# Editing a nanobody against a ribonuclease P protein

The starting design was a 119-residue nanobody with no reliably predicted way of sitting on its target, the protein component of ribonuclease P from Desulfonatronovibrio. Nothing was measured in a lab: structures and effects alike were computed.

Target: MVRLTYGRHLRITKRPLFQECYSRGRRYLTASFIIFIRPNDLPNFRLGIAVPGKVGTAVKRNRIKRLVRECFRLNQYQVKIKSDIVVVCKRKPGLENLNQAMVNNEIMTLLDRVARLKPGLDQS

Starting design: QVKLQESGGGLVQPGGSLRLSCASSVPFPPDELLGWYRQAPGKQRELVAGILSERYTNYADSVKGRFTISRDDAKNTVFLQMNSLTTEDTAVYYCNALRITDDDVGEYWGQGTQVTVSS

The predicted pose of the binder on its target:
Amino acid sequence: MVRLTYGRHLRITKRPLFQECYSRGRRYLTASFIIFIRPNDLPNFRLGIAVPGKVGTAVKRNRIKRLVRECFRLNQYQVKIKSDIVVVCKRKPGLENLNQAMVNNEIMTLLDRVARLKPGLDQS
Amino acid sequence: QVKLQESGGGLVQPGGSLRLSCASSVPFPPDELLGWYRQAPGKQRELVAGILSERYTNYADSVKGRFTISRDDAKNTVFLQMNSLTTEDTAVYYCNALRITDDDVGEYWGQGTQVTVSS
């Protein structure tokens, strides 16, 4: 039985790794996020989340981080790209109305499109 | 307060070259992500090239080897050298500056400059 967990080794927590993704990755936009995707040589994706301080209170920012983490946790086996993925929350009106279904739709629709554009370049 | 102004667009024949410039009203911080985006009729705006430093650049696959992004922080300017232009490069080109910190996301756009490649 496989637990739906998201291990610490799958997280990007260090500033230099965020910087690599920002500078060398491709940038994609959704309604609420800027998403950077940089191919890696690992068997799995890695996830970094940035919710800048001016987005709101710690409670609001932590809620947004949870929504993003839950999206990737629940869909981790459907994320086919072998990439470092950094999700940056934009400051915008209406973030308080953001819910799990909206976050899942924004992110997974994008990731599915990205996977189709570059389907397993290294399948060998 | 931050104002980005593009220049250098225009009409050019296929195979030709253009150099776009983007001047900023204030100095670029060293950690600012600078970039050029373009939007062709009926398409979404896409990243063409990005630069943090000479060692950290990124290009769309469609422009690799033909376009070169550079920055001159002393002149508060970012450039896009576009060579071997084709009709597929016809678009409005936008300068972008993006700074992501723990505190905020600062995102600034120019007004755009038209590039038209036709014979």
């Amino acid at each position: 039985m496989v637990r739906l967990t998201y291990g610490r080794h799958l997280r990007i927590t260090k500033r230099p790794l965020f910087q690599e993704c920002y500078s060398r990755g491709r940038r994609y936009l959704t309604a609420s996020f800027i998403i950077f995707i940089r191919p890696n040589d690992l068997p799995n994706f890695r996830l970094g989340i940035a919710v800048p301080g001016k987005v709101g209170t710690a409670v609001k920012r932590n809620r947004i981080k949870r929504l993003v983490r839950e999206c990737f946790r629940l869909n981790q086996y459907q994320v086919k790209i072998k990439s470092d993925i950094v999700v940056v929350c934009k400051r915008k009106p209406g973030l308080e109305n953001l819910n799990q279904a909206m976050v899942n739709n924004e992110i997974m629709t994008l990731l599915d499109r990205v996977a189709r554009l570059k389907p397993g370049l290294d399948q060998s | 307060q931050v104002k980005l102004q593009e220049s250098g667009g225009g009409l050019v024949q296929p195979g030709g070259s253009l150099r776009l410039s983007c001047a900023s009203s204030v100095p670029f911080p060293p950690d600012e992500l600078l970039g050029w985006y373009r939007q062709a009729p009926g398409k979404q705006r896409e990243l063409v090239a990005g630069i943090l430093s000479e060692r950290y650049t990124n290009y769309a696959d469609s422009v690799k080897g033909r376009f070169t992004i550079s920055r001159d922080d002393a002149k508060n300017t970012v450039f896009l050298q576009m060579n071997s232009l084709t009709t597929e490069d016809t678009a409005v080109y936008y300068c972008n500056a993006l700074r992501i910190t723990d505190d905020d996301v600062g995102e600034y756009w120019g007004q755009g400059t038209q590039v038209t490649v036709s014979s």

Numbering runs sequentially along each chain, without an antibody scheme. Each candidate was made from the best design so far, called the parent sequence.

## L52G, T57H and N58S

Benchmarked against the starting design, the L52G, T57H and N58S candidate ranked far higher for predicted binding, and became the parent sequence. A definite pose emerged, although these CDR2 residues touched little. Binder Gly52 grazed target Ser23 and Arg27, binder Ser58 brushed target Gly25, and binder His57 made no lasting contact. Smaller side chains may have let the loop approach the target, but no edit could be credited alone.

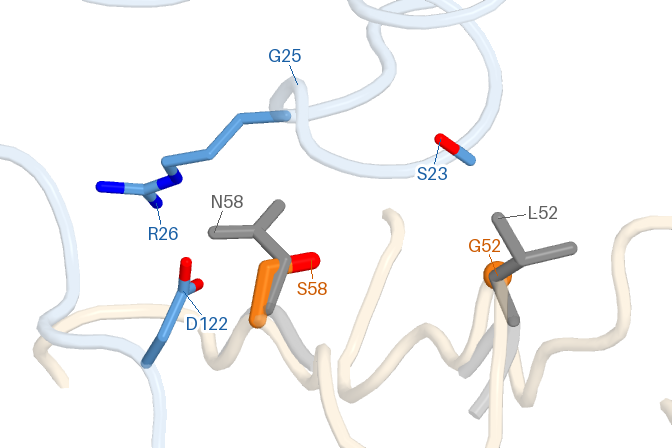
N58S and L52G superimposed near target Ser23, Gly25 and Arg26, with old side chains gray, new ones orange and target residues blue. The close-ups each come from a single predicted structure, whose polar contacts are dashed; the text counts only contacts that most of the models share.

## D103E and V105D

The binder bearing D103E and V105D greatly underperformed the parent sequence in the prediction. In CDR3, Asp103 had formed backbone hydrogen bonds with target Gly53 and Lys54, plus a salt bridge to Lys54. Binder Val105 had lightly touched target Ile34, Pro52, Val88 and Cys89. The candidate lacked a dependable pose, perhaps because aspartate put a charge beside that nonpolar patch.

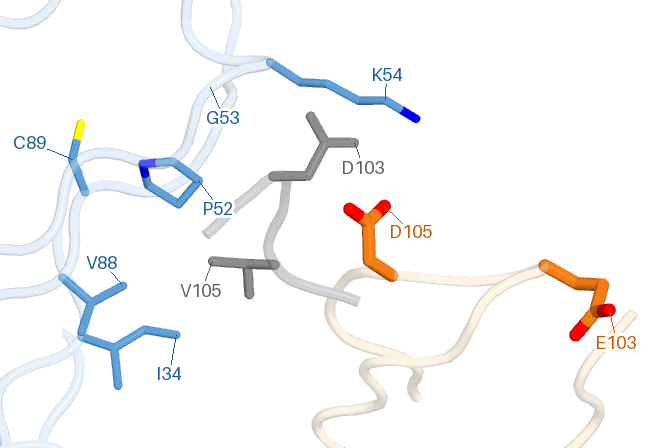
D103E and V105D superimposed near target Ile34, Pro52, Lys54 and Val88.

## D102Y and D104L

As a result of D102Y and D104L, predicted affinity fell sharply and the pose became uncertain. Binder Asp102 had formed a salt bridge with target Arg15, while binder Asp104 had paired with target Arg91 and leaned on Lys54. Two bulkier, uncharged residues probably suited this basic surface poorly.

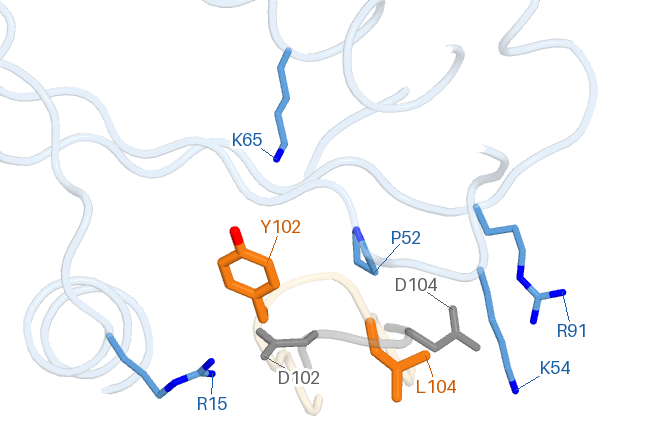
D102Y and D104L superimposed near target Arg15, Lys54 and Arg91.

## L33K and S58G

L33K with S58G was worth a look, because it severely impaired modelled binding. Leu33, in CDR1, had nestled against target Tyr22, Arg27 and Phe36, whereas binder Ser58 had only skimmed target Gly25. No convincing pose remained. Lysine plausibly spoiled a snug nonpolar fit, though the glycine could also have contributed.

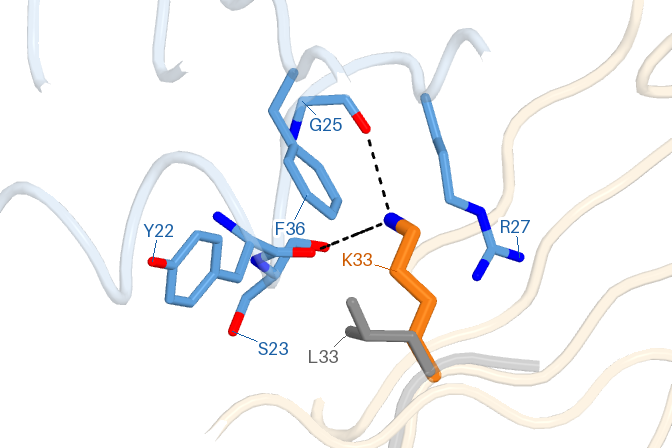
L33K beside target Tyr22, Arg27 and Phe36.

## T101I

Compared with the parent sequence, the T101I candidate ranked far lower for predicted binding and had no settled pose. Binder Thr101 had made only glancing contact with target Pro52, too little to explain the loss. A larger side chain may have disturbed the shape of CDR3.

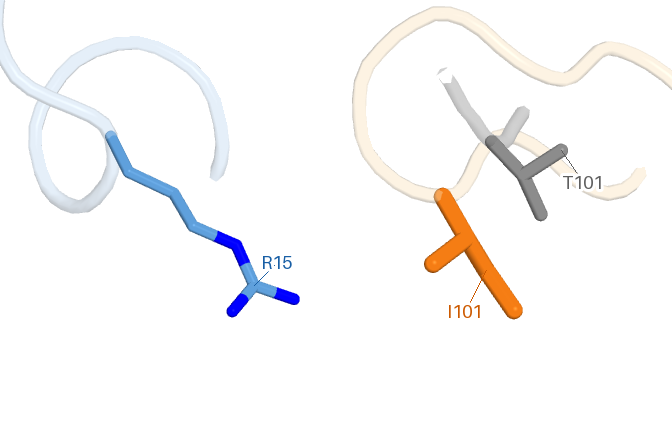
T101I near target Arg15.

## I100D and D102W

The binder bearing I100D and D102W fell far short of the parent sequence in computed binding, with no reliable placement. Binder Ile100 had rested against target Tyr22, Phe36 and Val88, a hydrophobic cluster where aspartate would be costly to bury. Tryptophan also replaced Arg15's small binder partner with a large ring. Either edit could have been responsible.

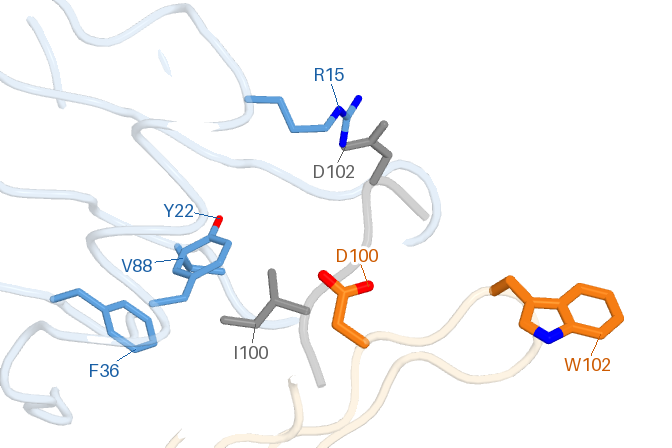
I100D and D102W superimposed near target Arg15, Tyr22, Phe36 and Val88.

## D102N

With D102N, predicted affinity held about level, and the parent sequence was kept. Binder Asn102 replaced the salt bridge to target Arg15 with a hydrogen bond and preserved the backbone bond to target Gly53. The charge therefore seemed dispensable. Given the tyrosine and tryptophan candidates, a compact polar side chain may have mattered more.

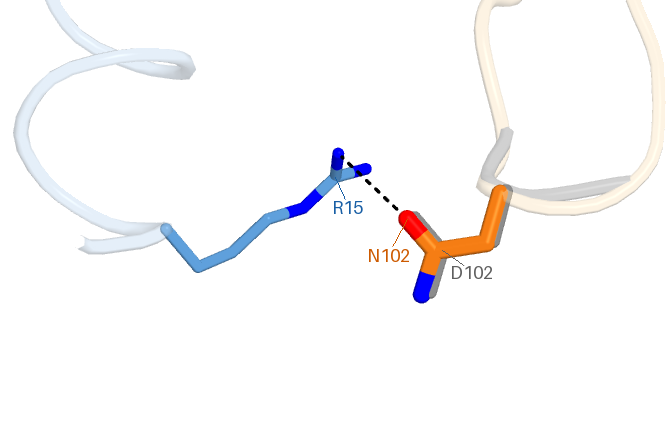
D102N beside target Arg15.

## E32Q and Y56K

E32Q with Y56K merited a look, because it improved modelled binding, and both edits were carried forward. In CDR2, Tyr56 had lain against target Arg24. Lys56 kept that contact despite the like charge, reached target Ser23 and formed a salt bridge with target Glu20. Binder Val105 also settled against target Pro52.

The new salt bridge was a plausible source of the gain. Binder position 32 made no persistent contact either way, but an indirect contribution could not be excluded.

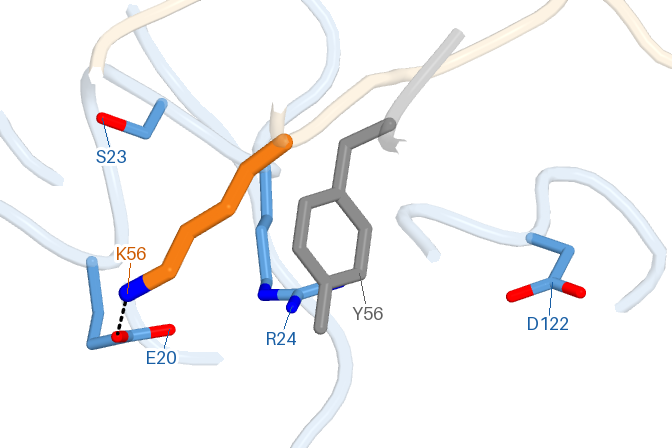
Y56K beside target Glu20, Ser23 and Arg24.

## L33Y, S58T and T101Y

Benchmarked against the new parent sequence, the L33Y, S58T and T101Y candidate ranked far lower for predicted binding. Binder Leu33 had fitted against target Tyr22 and Phe36. Binder Ser58 had skimmed target Arg24, Gly25, Arg26 and Gln123, and binder Thr101 had grazed target Pro52. All three side chains grew, so crowding might explain why no clear pose survived.

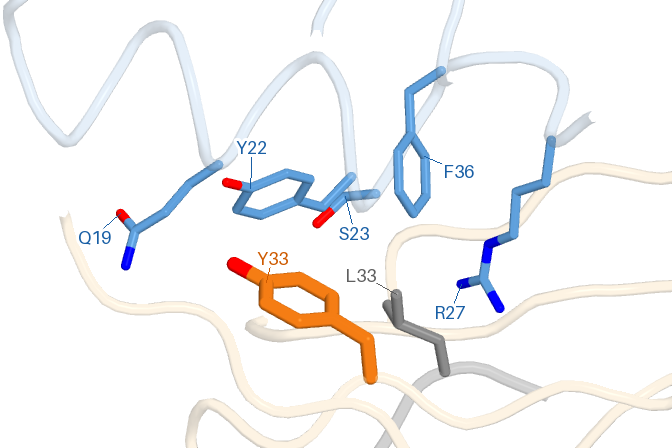
L33Y beside target Tyr22, Arg27 and Phe36.

## L33R, G35Q and L98I

The binder bearing L33R, G35Q and L98I greatly underperformed the parent sequence in the model, losing its defined pose. Arginine replaced the leucine against target Tyr22 and Phe36, and glutamine added bulk where binder Gly35 had brushed target Arg27. Isoleucine reshaped binder Leu98's contact with target Ile34. Any of these might have upset the fit.

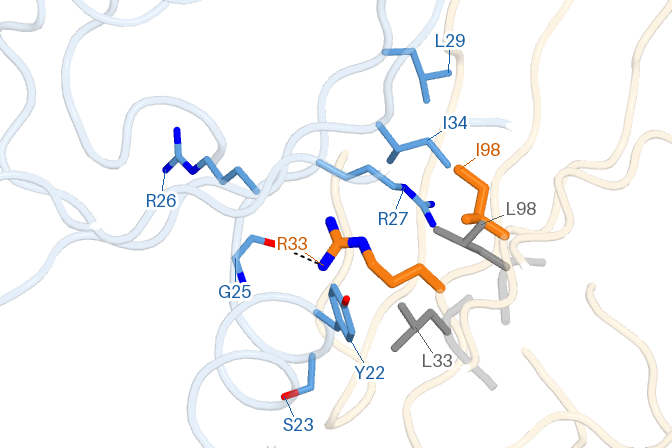
L33R and L98I near target Tyr22, Arg27 and Ile34.

## S53G, Y59F and I100S

As a result of S53G, Y59F and I100S, predicted affinity dropped steeply, and the binder sat differently. Binder position 53 lost its hydrogen bond to target Ser23 and instead grazed target Leu117 and Pro119. Binder position 59 lost its faint contact with target Arg26.

Binder Ser100 left the Tyr22, Phe36 and Val88 cluster, lying against target Tyr28 and making backbone-involving hydrogen bonds with target Arg26 and Arg27. These new contacts apparently could not compensate for the old ones.

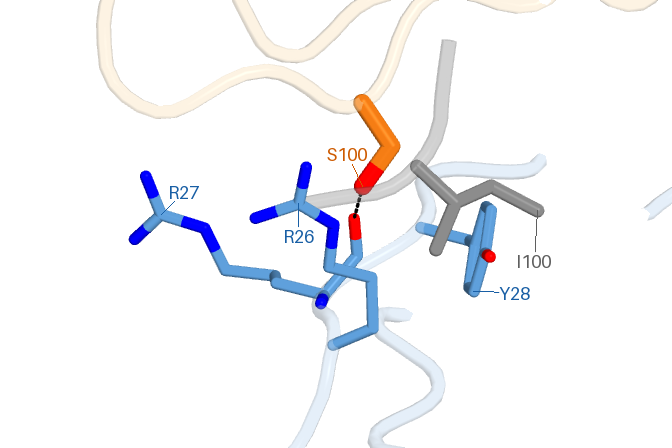
I100S superimposed near target Arg26, Arg27 and Tyr28.

## L33I, S53P and D104N

L33I with S53P and D104N deserved a look, because it badly weakened predicted binding and left the pose unresolved. Isoleucine kept binder position 33 hydrophobic but changed the shape offered to target Tyr22 and Phe36. Proline removed the serine that had bonded to target Ser23, and asparagine removed the charge facing target Arg91. Their effects could not be separated.

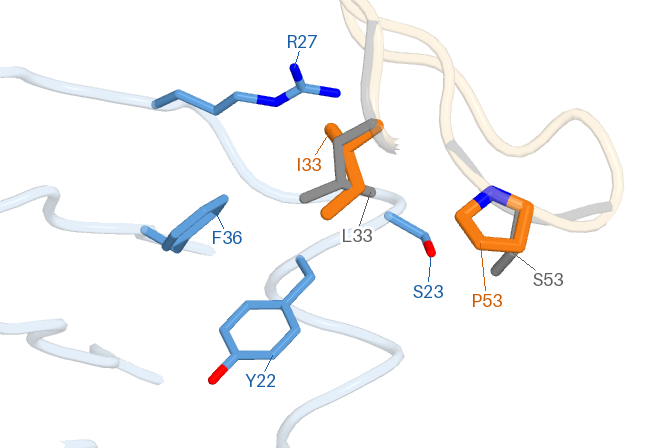
L33I and S53P superimposed near target Tyr22, Ser23 and Phe36.

## L34V and D104I

Set against the parent sequence, the L34V and D104I candidate ranked far lower for computed binding, without a trustworthy pose. Binder Leu34 had hydrogen-bonded to target Arg27 through its backbone, which valine could do in principle. Isoleucine at binder position 104 put a nonpolar group by target Lys54 and Arg91, a plausible but unproven cause.

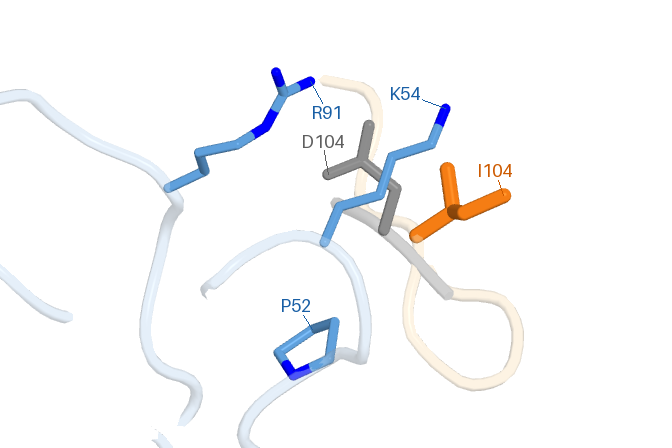
D104I superimposed near target Pro52, Lys54 and Arg91.

## G106E

The binder bearing G106E outperformed the parent sequence in predicted binding and replaced it. This CDR3 position had no consistent target contact before or after, so contacts did not explain the gain. Glutamate may have restrained the loop or added long-range attraction to the basic target.

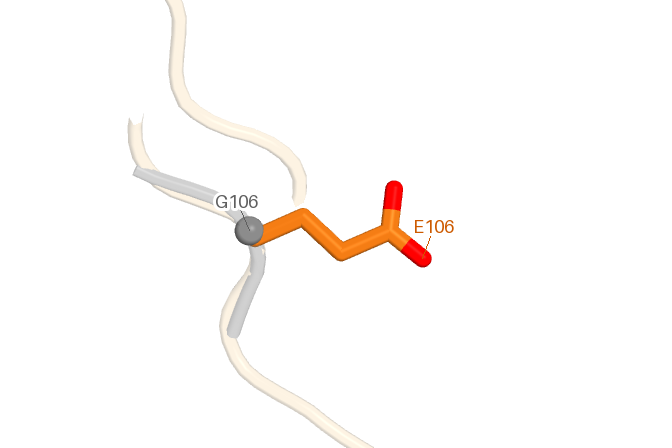
G106E, with no target residue close enough to be drawn.

## D103W

After D103W, predicted affinity stayed about the same, and the edit was not kept. Binder Trp103 preserved the backbone bonds to target Gly53 and Lys54 and lay against both, while binder Asp104 lost its salt bridge to target Arg91. Position 103 thus seemed to work mainly through its backbone. That made V105D the likelier cause of the D103E and V105D loss, though it was never tried alone.

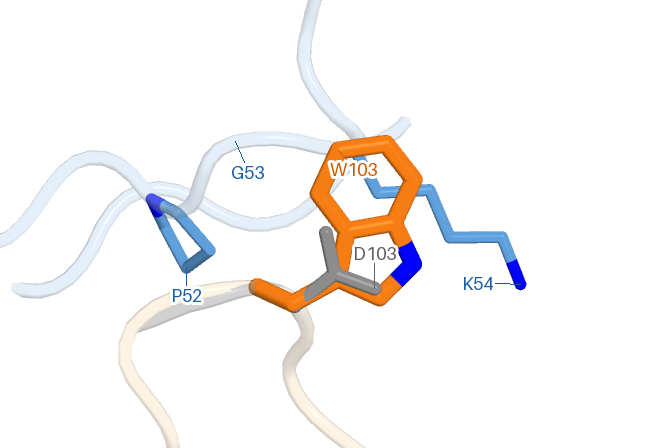
D103W beside target Pro52, Gly53 and Lys54.

## What the predictions favor

The best design carried E32Q, L52G, Y56K, T57H, N58S and G106E. It ranked far above the start for predicted binding, with a confidently modelled interface.

Final design: QVKLQESGGGLVQPGGSLRLSCASSVPFPPDQLLGWYRQAPGKQRELVAGIGSERKHSYADSVKGRFTISRDDAKNTVFLQMNSLTTEDTAVYYCNALRITDDDVEEYWGQGTQVTVSS

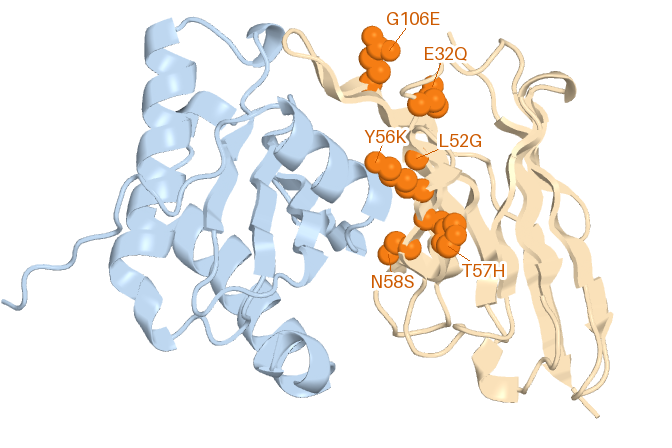
The final complex, with the target pale blue, the binder pale orange and side chains differing from the start as orange spheres.

The predictions favored a hydrophobic core, with binder Leu33 and Ile100 against target Tyr22 and Phe36, Leu98 against target Ile34, and Val105 against target Pro52. The framework extended this surface: Tyr37 and Trp109 covered target Leu29, Leu47 met target Arg26 and Arg27, Asp61 paired with Arg26, and Gln44 bonded to target Arg113.

Around the core, they favored polar partners. In CDR2, these were Ser53 for target Ser23, Lys56 for target Glu20 and Ser58 for target Gly25's backbone, alongside a small Gly52. In CDR3, they were aspartate or asparagine at 102 for target Arg15, aspartate at 104 near target Lys54 and Arg91, and glutamate at 106. Position 103 tolerated even tryptophan with its backbone bonds intact.

The predictions disfavored charged or polar residues in the core, any tested replacement of binder Leu33 or Asp104, and added bulk at binder positions 101 and 102. Apart from T101I, these warnings came from combined edits, so each remained an inference.